# Mutating a nanobody against a Corallococcus protein

The target is a beta-lactamase hydrolase domain-containing protein from Corallococcus, and the sequence used here may be a single domain of it. The site consists mainly of its N-terminal strand and a nearby helix.

Target sequence: MATERIKLGERWTVELSQPTRERVEALAAEGFRSLVNLRTSEEVGQALSPDEEGAVARQHGLQYLHMPVPPSNLGTEAARKFDEAVARLPAPTLVHCASGRRAGLLTLTQVARAEGLSGDDAVARAERLGIELNDQAKSILRQYADGEGRR

Starting nanobody (VHH): QVQLVESGGGLVQAGGSLRLSCAASGSSYRIYFAGWYRQAPGKERELVAAIANTGITSYADSVKGRFTISRDNAKNTVYLQMNSLKPEDTAVYYCNFLLGREGKILFRLLSYWGKGTPVTVSS

Predicted structure:
Amino acid sequence: MATERIKLGERWTVELSQPTRERVEALAAEGFRSLVNLRTSEEVGQALSPDEEGAVARQHGLQYLHMPVPPSNLGTEAARKFDEAVARLPAPTLVHCASGRRAGLLTLTQVARAEGLSGDDAVARAERLGIELNDQAKSILRQYADGEGRR
Amino acid sequence: QVQLVESGGGLVQAGGSLRLSCAASGSSYRIYFAGWYRQAPGKERELVAAIANTGITSYADSVKGRFTISRDNAKNTVYLQMNSLKPEDTAVYYCNFLLGREGKILFRLLSYWGKGTPVTVSS
Repeated sequence: MATERIKLGERWTVELSQPTRERVEALAAEGFRSLVNLRTSEEVGQALSPDEEGAVARQHGLQYLHMPVPPSNLGTEAARKFDEAVARLPAPTLVHCASGRRAGLLTLTQVARAEGLSGDDAVARAERLGIELNDQAKSILRQYADGEGRR
Repeated sequence: QVQLVESGGGLVQAGGSLRLSCAASGSSYRIYFAGWYRQAPGKERELVAAIANTGITSYADSVKGRFTISRDNAKNTVYLQMNSLKPEDTAVYYCNFLLGREGKILFRLLSYWGKGTPVTVSS
């Protein structure tokens, strides 16, 4: 099966699927220092629960962050919390959820703030990277990049 | 479609050596990551050795100093040299490649597994 990832600079890689146990075991060997899981514990179809994933990740030398983000909770507040939660994670960091939609959006909101992108520039960046954003996600990205919650 | 072909397994006495190889056929991609995993009867599959596209290698504690992973990019082949083998190394050994394509912003990795090659270490 194909695994698809989107690299955003040196710091971030967004995984567009859920990693298997074997993939988590290999992340440190691939050069990653941190793993961020945005799934909720209640999501179906998880090979590893977030707690199990964390145990495997830490066993193999990764710093692990479980920040559950239900899809209904996507918004600028989730983006702000993501920004704060990941601030001290060592790079490079792999970020995943179930299919990559949450991971792609939230990582991109962080990148937009870190690079000082306007909302329009952030959306253009997503298109160049091949990150698919629906209209709601584009609105969230614009709002976060352009000011609300901005520092 | 890429196929991984493993070879080099078999029966060996404790203290002996084997060299496993894993080759990708028909690939127009390059090896981004290669790992050797093993699964002993009644045990979970575990990563024993890995090599990244940077050349950085890593090893499970149980095999450090005895196993060496290497690659030959011209042949799309990865090797596992297993020295000082012990009965507890008995397992089916699987290779896993992540193959990547260059020149794109979107970085697609294609994951392939070998069928496994049995290694038996007799005491």

All structures here are computed rather than measured, as is every verdict on whether a mutation strengthens, weakens or preserves binding. Numbering runs sequentially along each chain and follows no antibody scheme. Residues belong to the binder unless marked as the target's.

In the starting model, CDR3 lies along the target strand, with backbone hydrogen bonds from F107, L109 and S111 to target R5, T3 and M1. On the helix, F33 covers target A26, A29 and E30, N96 and L98 meet target R23, and framework residues Y37 and W113 rest against target E22. Each variant is made from, and compared with, the best design so far, called the incumbent.

## CDR1 and the target helix

Were the binder to take on F33->G and L106->M, the predicted result would be a large loss of binding. Glycine removes the ring that covers the helix, while L106 in CDR3 only grazes target R5 and I6. The lost ring is the likelier cause, but the variant cannot be placed reliably on the target, so its contacts are unknown.

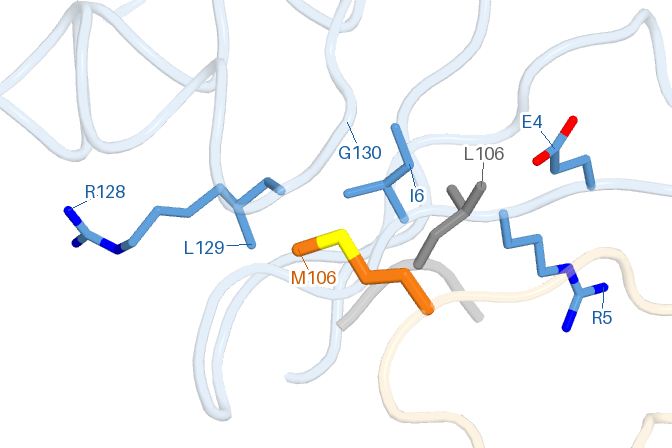
L106->M near target R5, I6 and L129, with the variant laid onto the earlier pose, the old side chain gray, the new one orange and target residues blue. Only one of the repeated predictions is pictured each time, with dashes for its possible hydrogen bonds; the text counts only contacts that most of the models share.

When Y32->R and F33->R are introduced into the incumbent, modelled binding is greatly weakened. Y32 has no stable contact to lose, and no dependable pose emerges. Although target E30 is close, arginine is probably a poor substitute for a ring lying over two alanines.

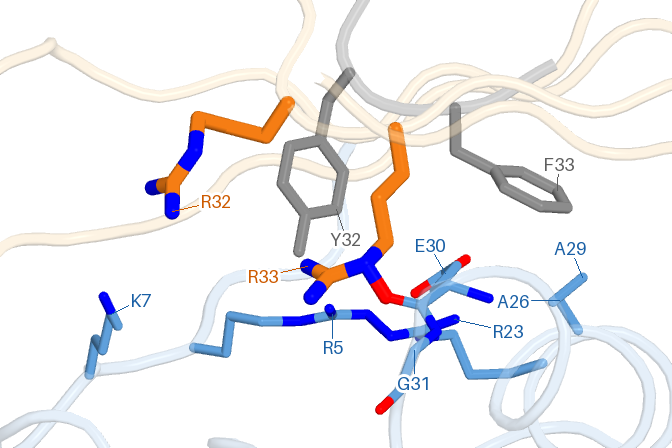
Y32->R and F33->R with target R23, A26, A29 and E30.

## CDR2 and the CDR3 strand

Against the incumbent, A52->N with F107->E is predicted to make a better binder. In CDR2, A52 only brushes target A29 and E30, whereas the longer asparagine packs against target E30. E107 sits loosely by target R5 and K7, without the backbone hydrogen bond F107 makes. Its negative charge may suit those basic neighbours, but either mutation could account for the gain. Both are carried forward.

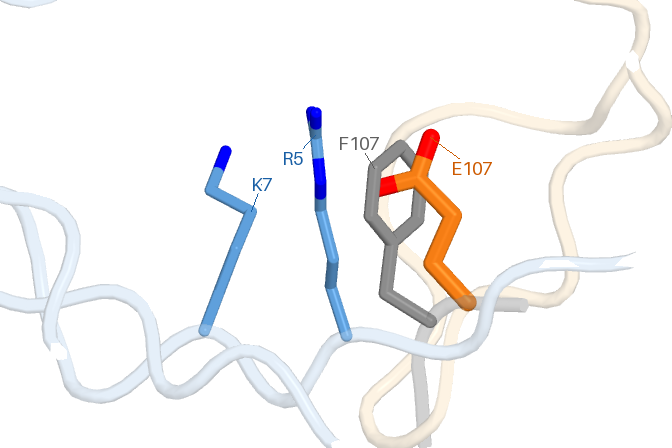
F107->E beside target R5 and K7.

## The base of CDR3

Carrying Y32->F and L98->M, the binder forms a predicted interaction far weaker than the incumbent's. Position 32 loses its faint contact with target R5 and E30, and methionine lies against target R5 instead of target R23. New contacts, including a backbone hydrogen bond from E107 to target K7, do not compensate, which suggests that leucine's fit against target R23 matters.

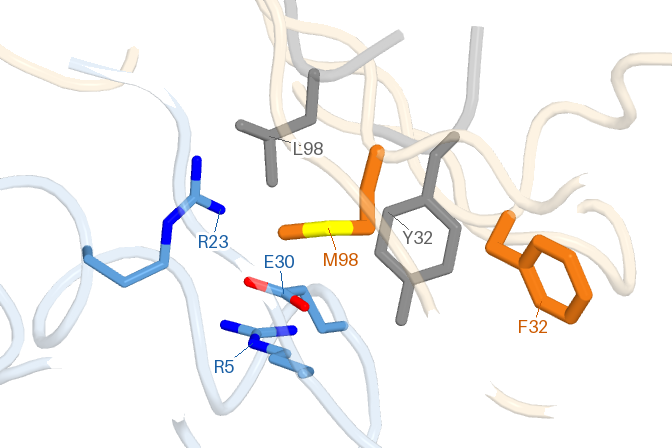
L98->M and Y32->F with target R5, R23 and E30.

Were the incumbent to acquire L98->D and I105->M, binding would be expected to fall sharply. I105 has no settled contact beforehand, and the variant has no trustworthy pose. Aspartate might seem a natural partner for target R23, but arginine also offers a hydrocarbon stem, which leucine may be better suited to cover.

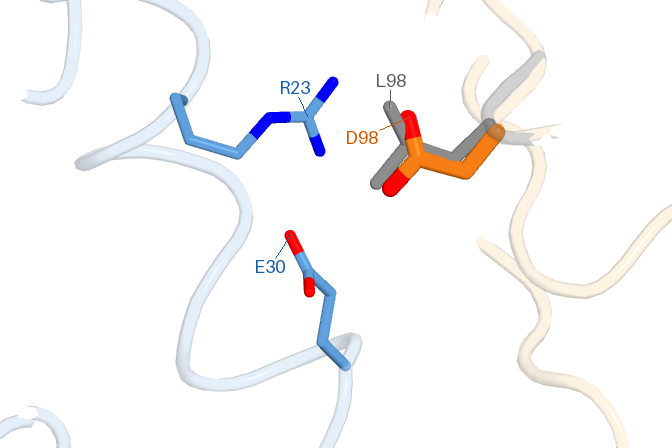
L98->D near target R23 and E30, with the variant laid onto the earlier pose.

## CDR3 along the N-terminal strand

When R108->E and L109->R are introduced, computed binding is much weaker. The first replaces the salt-bridge partner of target E4 with a like charge. The second puts a positive charge where leucine lightly touches target T3 and R5. Repulsion at both places is plausible, though there is no reliable pose to confirm it.

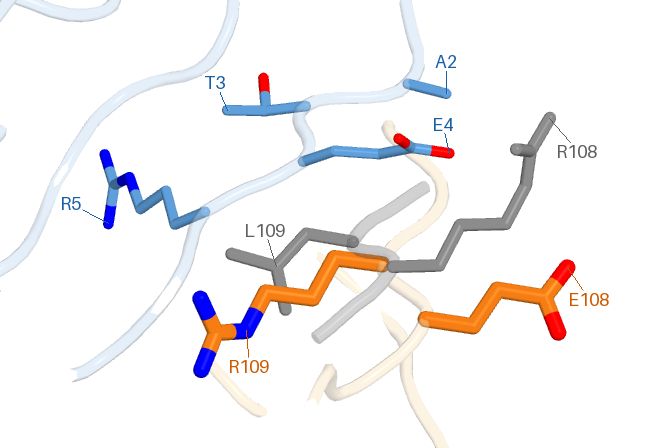
R108->E and L109->R along target A2, T3, E4 and R5.

Against the incumbent, L106->F with L110->K is predicted to leave a poorer binder. Position 106 moves from target I6 to a patch including target L8, G9 and R125, while position 110 trades packing against target A2 for a salt bridge with target E4. CDR3 appears to slide along the strand at the expense of the helix: F33 loses target A26, L98 loses target R23, and Y37 loses its hydrogen bond to target E22.

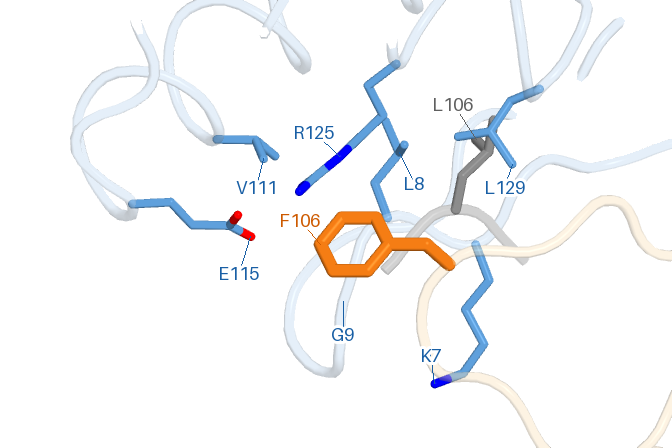
L106->F among target L8, G9, V111, E115 and R125, with the old binder laid onto the new pose.

Carrying R108->Y and S111->D, the binder forms a modelled interaction stronger than the incumbent's. Tyrosine gives up the salt bridge with target E4 and instead lies against target A2 and E4. Aspartate keeps the backbone hydrogen bond to target M1 and adds a salt bridge with target R23, so one residue now holds both strand and helix. That link is an appealing explanation, although neither mutation is tested alone. Both join the incumbent.

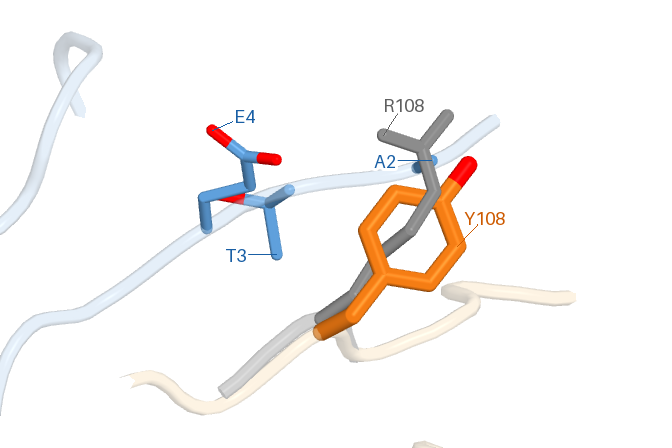
R108->Y beside target A2, T3 and E4.

Were this new incumbent to take on L109->T and L110->F, a large loss of predicted binding would follow. Here L109 bonds to target T3 through its backbone and leans on target R5. Threonine adds a hydrogen bond to the backbone of target T3 but loses that packing, while phenylalanine meets target A2 just as leucine does. The polar contact may be a poor trade for leucine's reach.

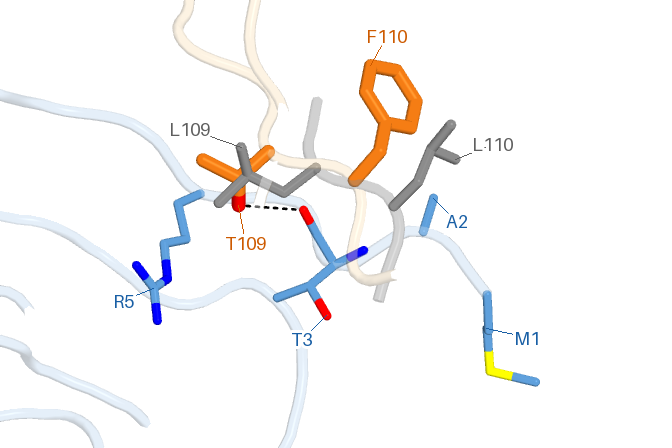
L109->T and L110->F along target M1, A2, T3 and R5.

## Around target R23

When L98->E and D111->E enter the incumbent, computed binding drops steeply. Both original residues engage target R23, one by packing and the other by charge. The variant finds no convincing pose. Possibly two long acidic side chains crowd and repel each other around a single arginine.

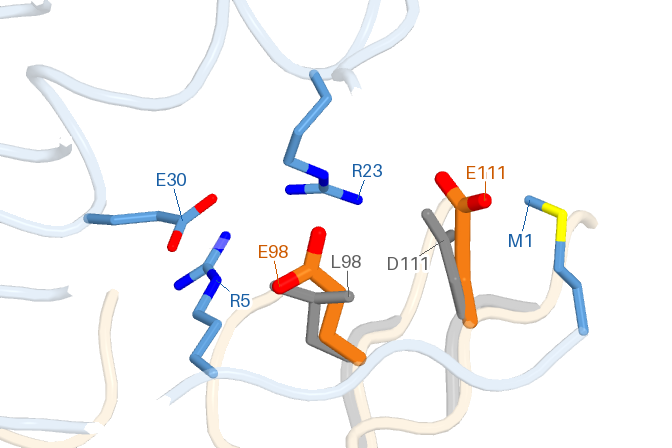
L98->E and D111->E near target M1 and R23, with the variant laid onto the earlier pose.

Against the incumbent, N96->S with L98->F is predicted to give a far poorer binder. Serine may be too short to keep asparagine's hydrogen bond to target R23, and phenylalanine too bulky for leucine's place beside it. Both ideas remain inferences, since the variant's placement is uncertain.

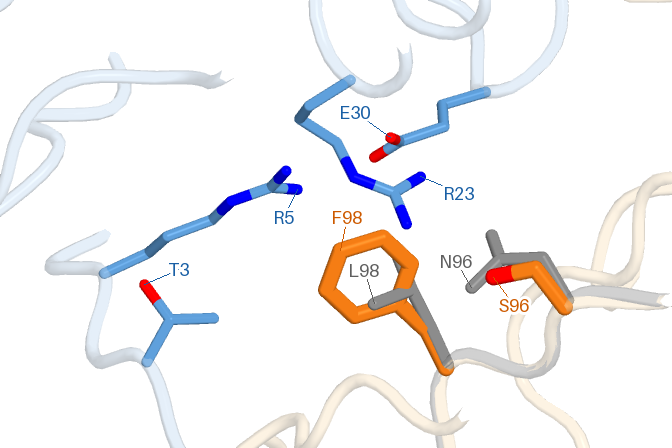
N96->S and L98->F near target R5, R23 and E30, with the variant laid onto the earlier pose.

## Packing across strand and helix

Carrying S58->G and L109->I, the binder is expected to hold the target far more weakly than the incumbent does. Glycine loses a glancing contact between CDR2 and target A29. Isoleucine keeps the backbone hydrogen bond but packs against target T3 instead of target R5. Like threonine, it branches close to the backbone, so shape may matter here as well as hydrophobicity.

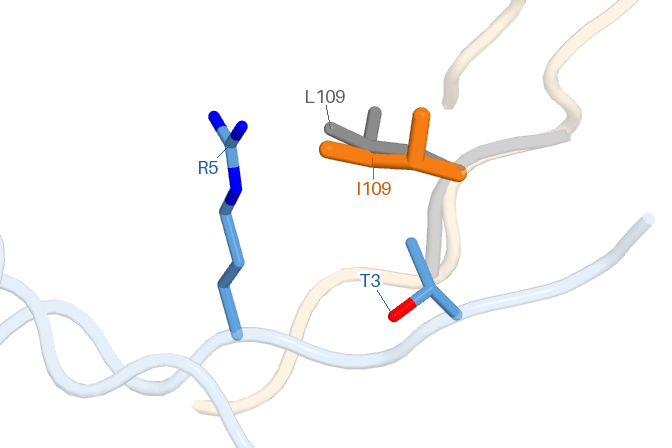
L109->I beside target T3 and R5.

Were the binder to adopt F33->V and L110->F, the modelled result would be a severe loss of binding. Valine is nonpolar but probably too small to span target A26, A29 and E30. No credible pose is available, and the larger side chain at 110, where leucine meets target A2, may share the blame.

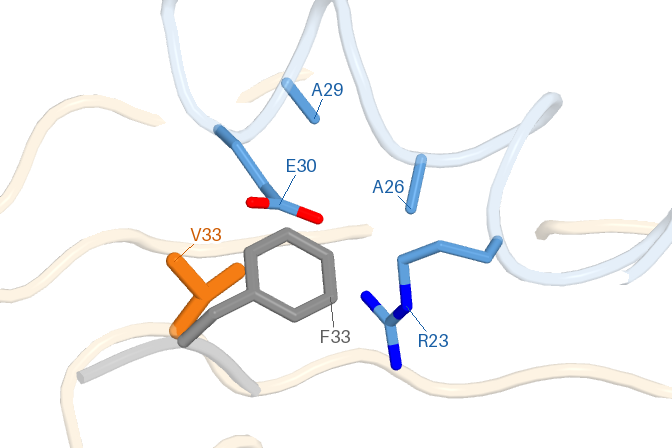
F33->V facing target A26, A29 and E30, with the variant laid onto the earlier pose.

When F33->Y and E107->V are introduced, predicted binding is greatly weakened. Tyrosine retains target A26 and E30 but loses target A29. In this incumbent, E107 both packs against target R5 and bonds to its backbone; valine keeps the bond but turns its packing to target K7. L47 also loses target A26, and L106 loses target I6. These modest shifts do not clearly explain so large a drop.

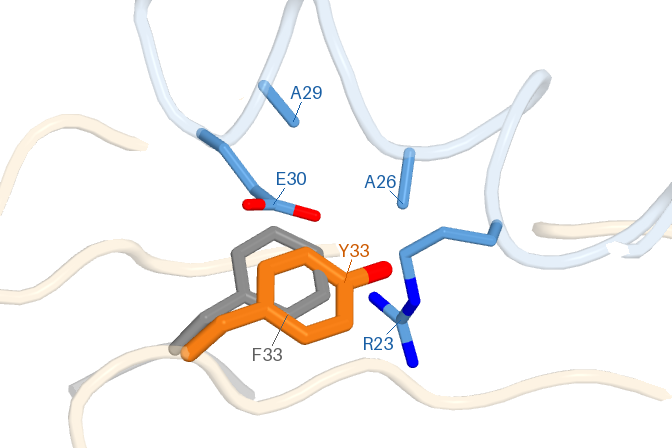
F33->Y facing target A26, A29 and E30.

Against the incumbent, F33->K with E107->Q is predicted to make a much poorer binder. Lysine brings a flexible, charged chain to the helix's alanine patch, and glutamine removes the negative charge beside target R5. Either could hurt, and the model settles on no clear arrangement.

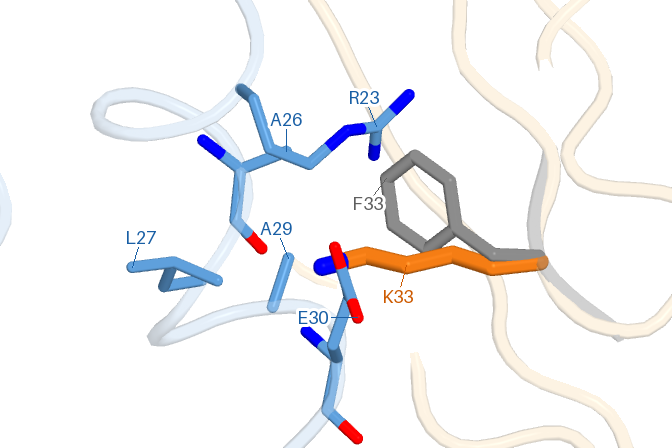
F33->K near target A26, A29 and E30, with the variant laid onto the earlier pose.

## CDR2 beside target E30

Carrying N52->A and T54->N, the binder forms a computed interaction weaker than the incumbent's. Returning to alanine removes the packing against target E30, leaving only a light touch on target A29, and L106 loses target I6. Position 54 makes no lasting contact with either side chain, which points toward N52 being useful.

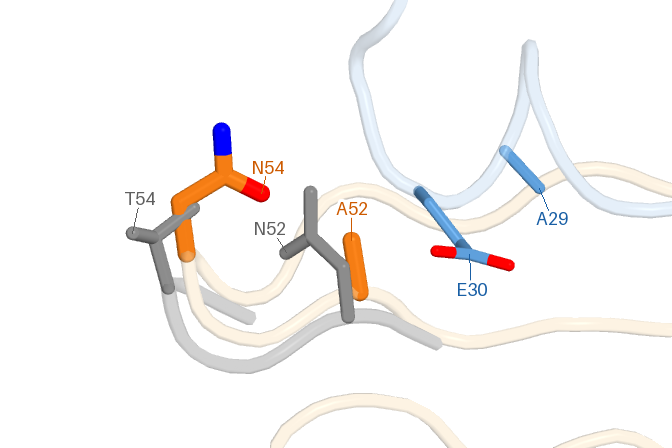
N52->A and T54->N with target A29 and E30.

## CDR3 beside target E4 and I6

Were the binder to take on L106->P and Y108->L, predicted binding would be essentially unchanged. Proline keeps target I6 and adds target E4 and L16, while leucine only skims the stretch where tyrosine packs. Gain and loss may cancel, and the incumbent stays.

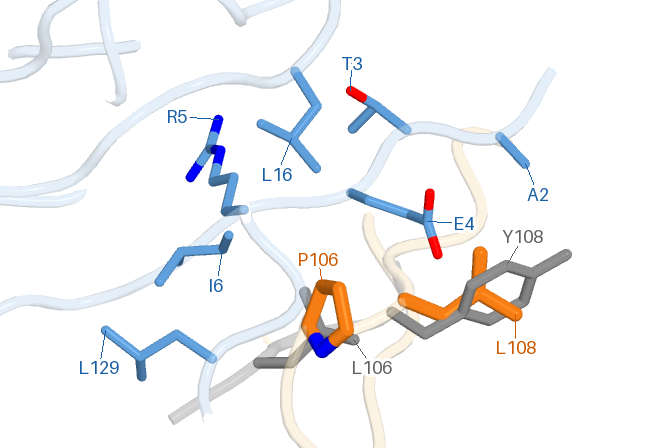
L106->P and Y108->L with target A2, E4, I6 and L16.

When L106->G and Y108->H are introduced, modelled binding is weakened. Glycine loses target I6. Histidine leaves target A2, packs against target E4 and I6, and hydrogen-bonds to target E4 and the backbone of target L129. The strand pairing seems to slip: E107 bonds to target K7 instead of target R5, and L109 loses its backbone bond to target T3.

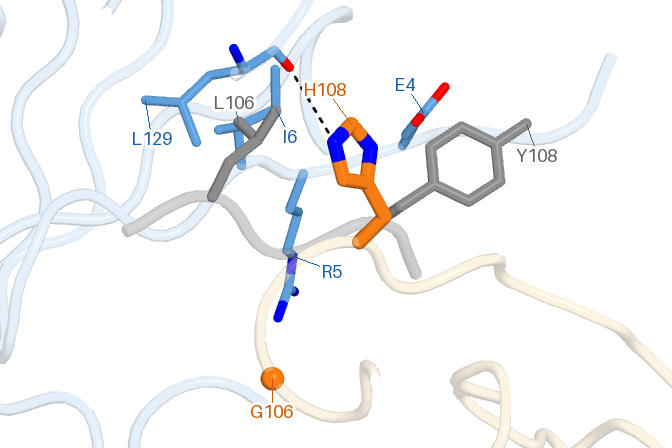
L106->G and Y108->H with target E4, I6 and L129, with the old binder laid onto the new pose.

## The whole interface

The best design overall carries A52->N, F107->E, R108->Y and S111->D, and is predicted to bind far better than the starting nanobody.

Final sequence: QVQLVESGGGLVQAGGSLRLSCAASGSSYRIYFAGWYRQAPGKERELVAAINNTGITSYADSVKGRFTISRDNAKNTVYLQMNSLKPEDTAVYYCNFLLGREGKILEYLLDYWGKGTPVTVSS

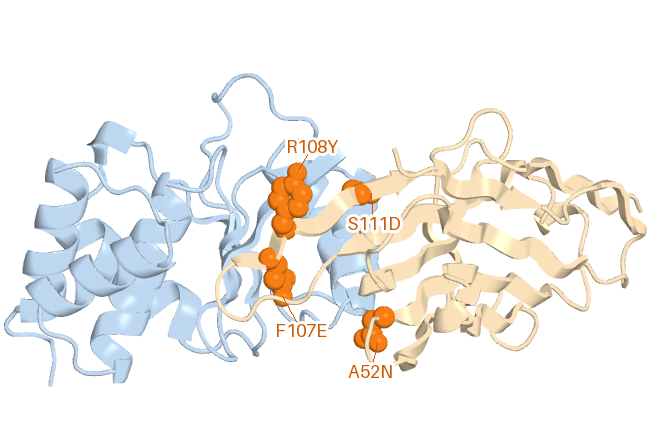
The final complex, with the target pale blue, the binder pale orange and side chains that differ from the start as orange spheres.

The predictions favor a binder that holds the strand and helix together, although paired mutations make each position's preference an inference. Along the strand, they favor backbone hydrogen bonds from positions 107, 109 and 111 to target R5, T3 and M1. The preferred side chains are glutamate at 107 and leucine at 109 against target R5, with tyrosine at 108 and leucine at 110 against target A2. Positions 106 and 108 show some latitude, accepting proline and leucine together.

On the helix, the predictions favor phenylalanine at 33 over the alanine patch, asparagine at 52 against target E30, and the unchanged framework contacts of Y37, L47 and W113. Target R23 is best served by a hydrogen bond from N96, nonpolar packing from L98 and a salt bridge from D111.

They disfavor replacing F33, L98 or L109, even with similar residues, and placing like charges beside target E4 and R5. They also disfavor new contacts that come at the price of shifting CDR3 along the strand.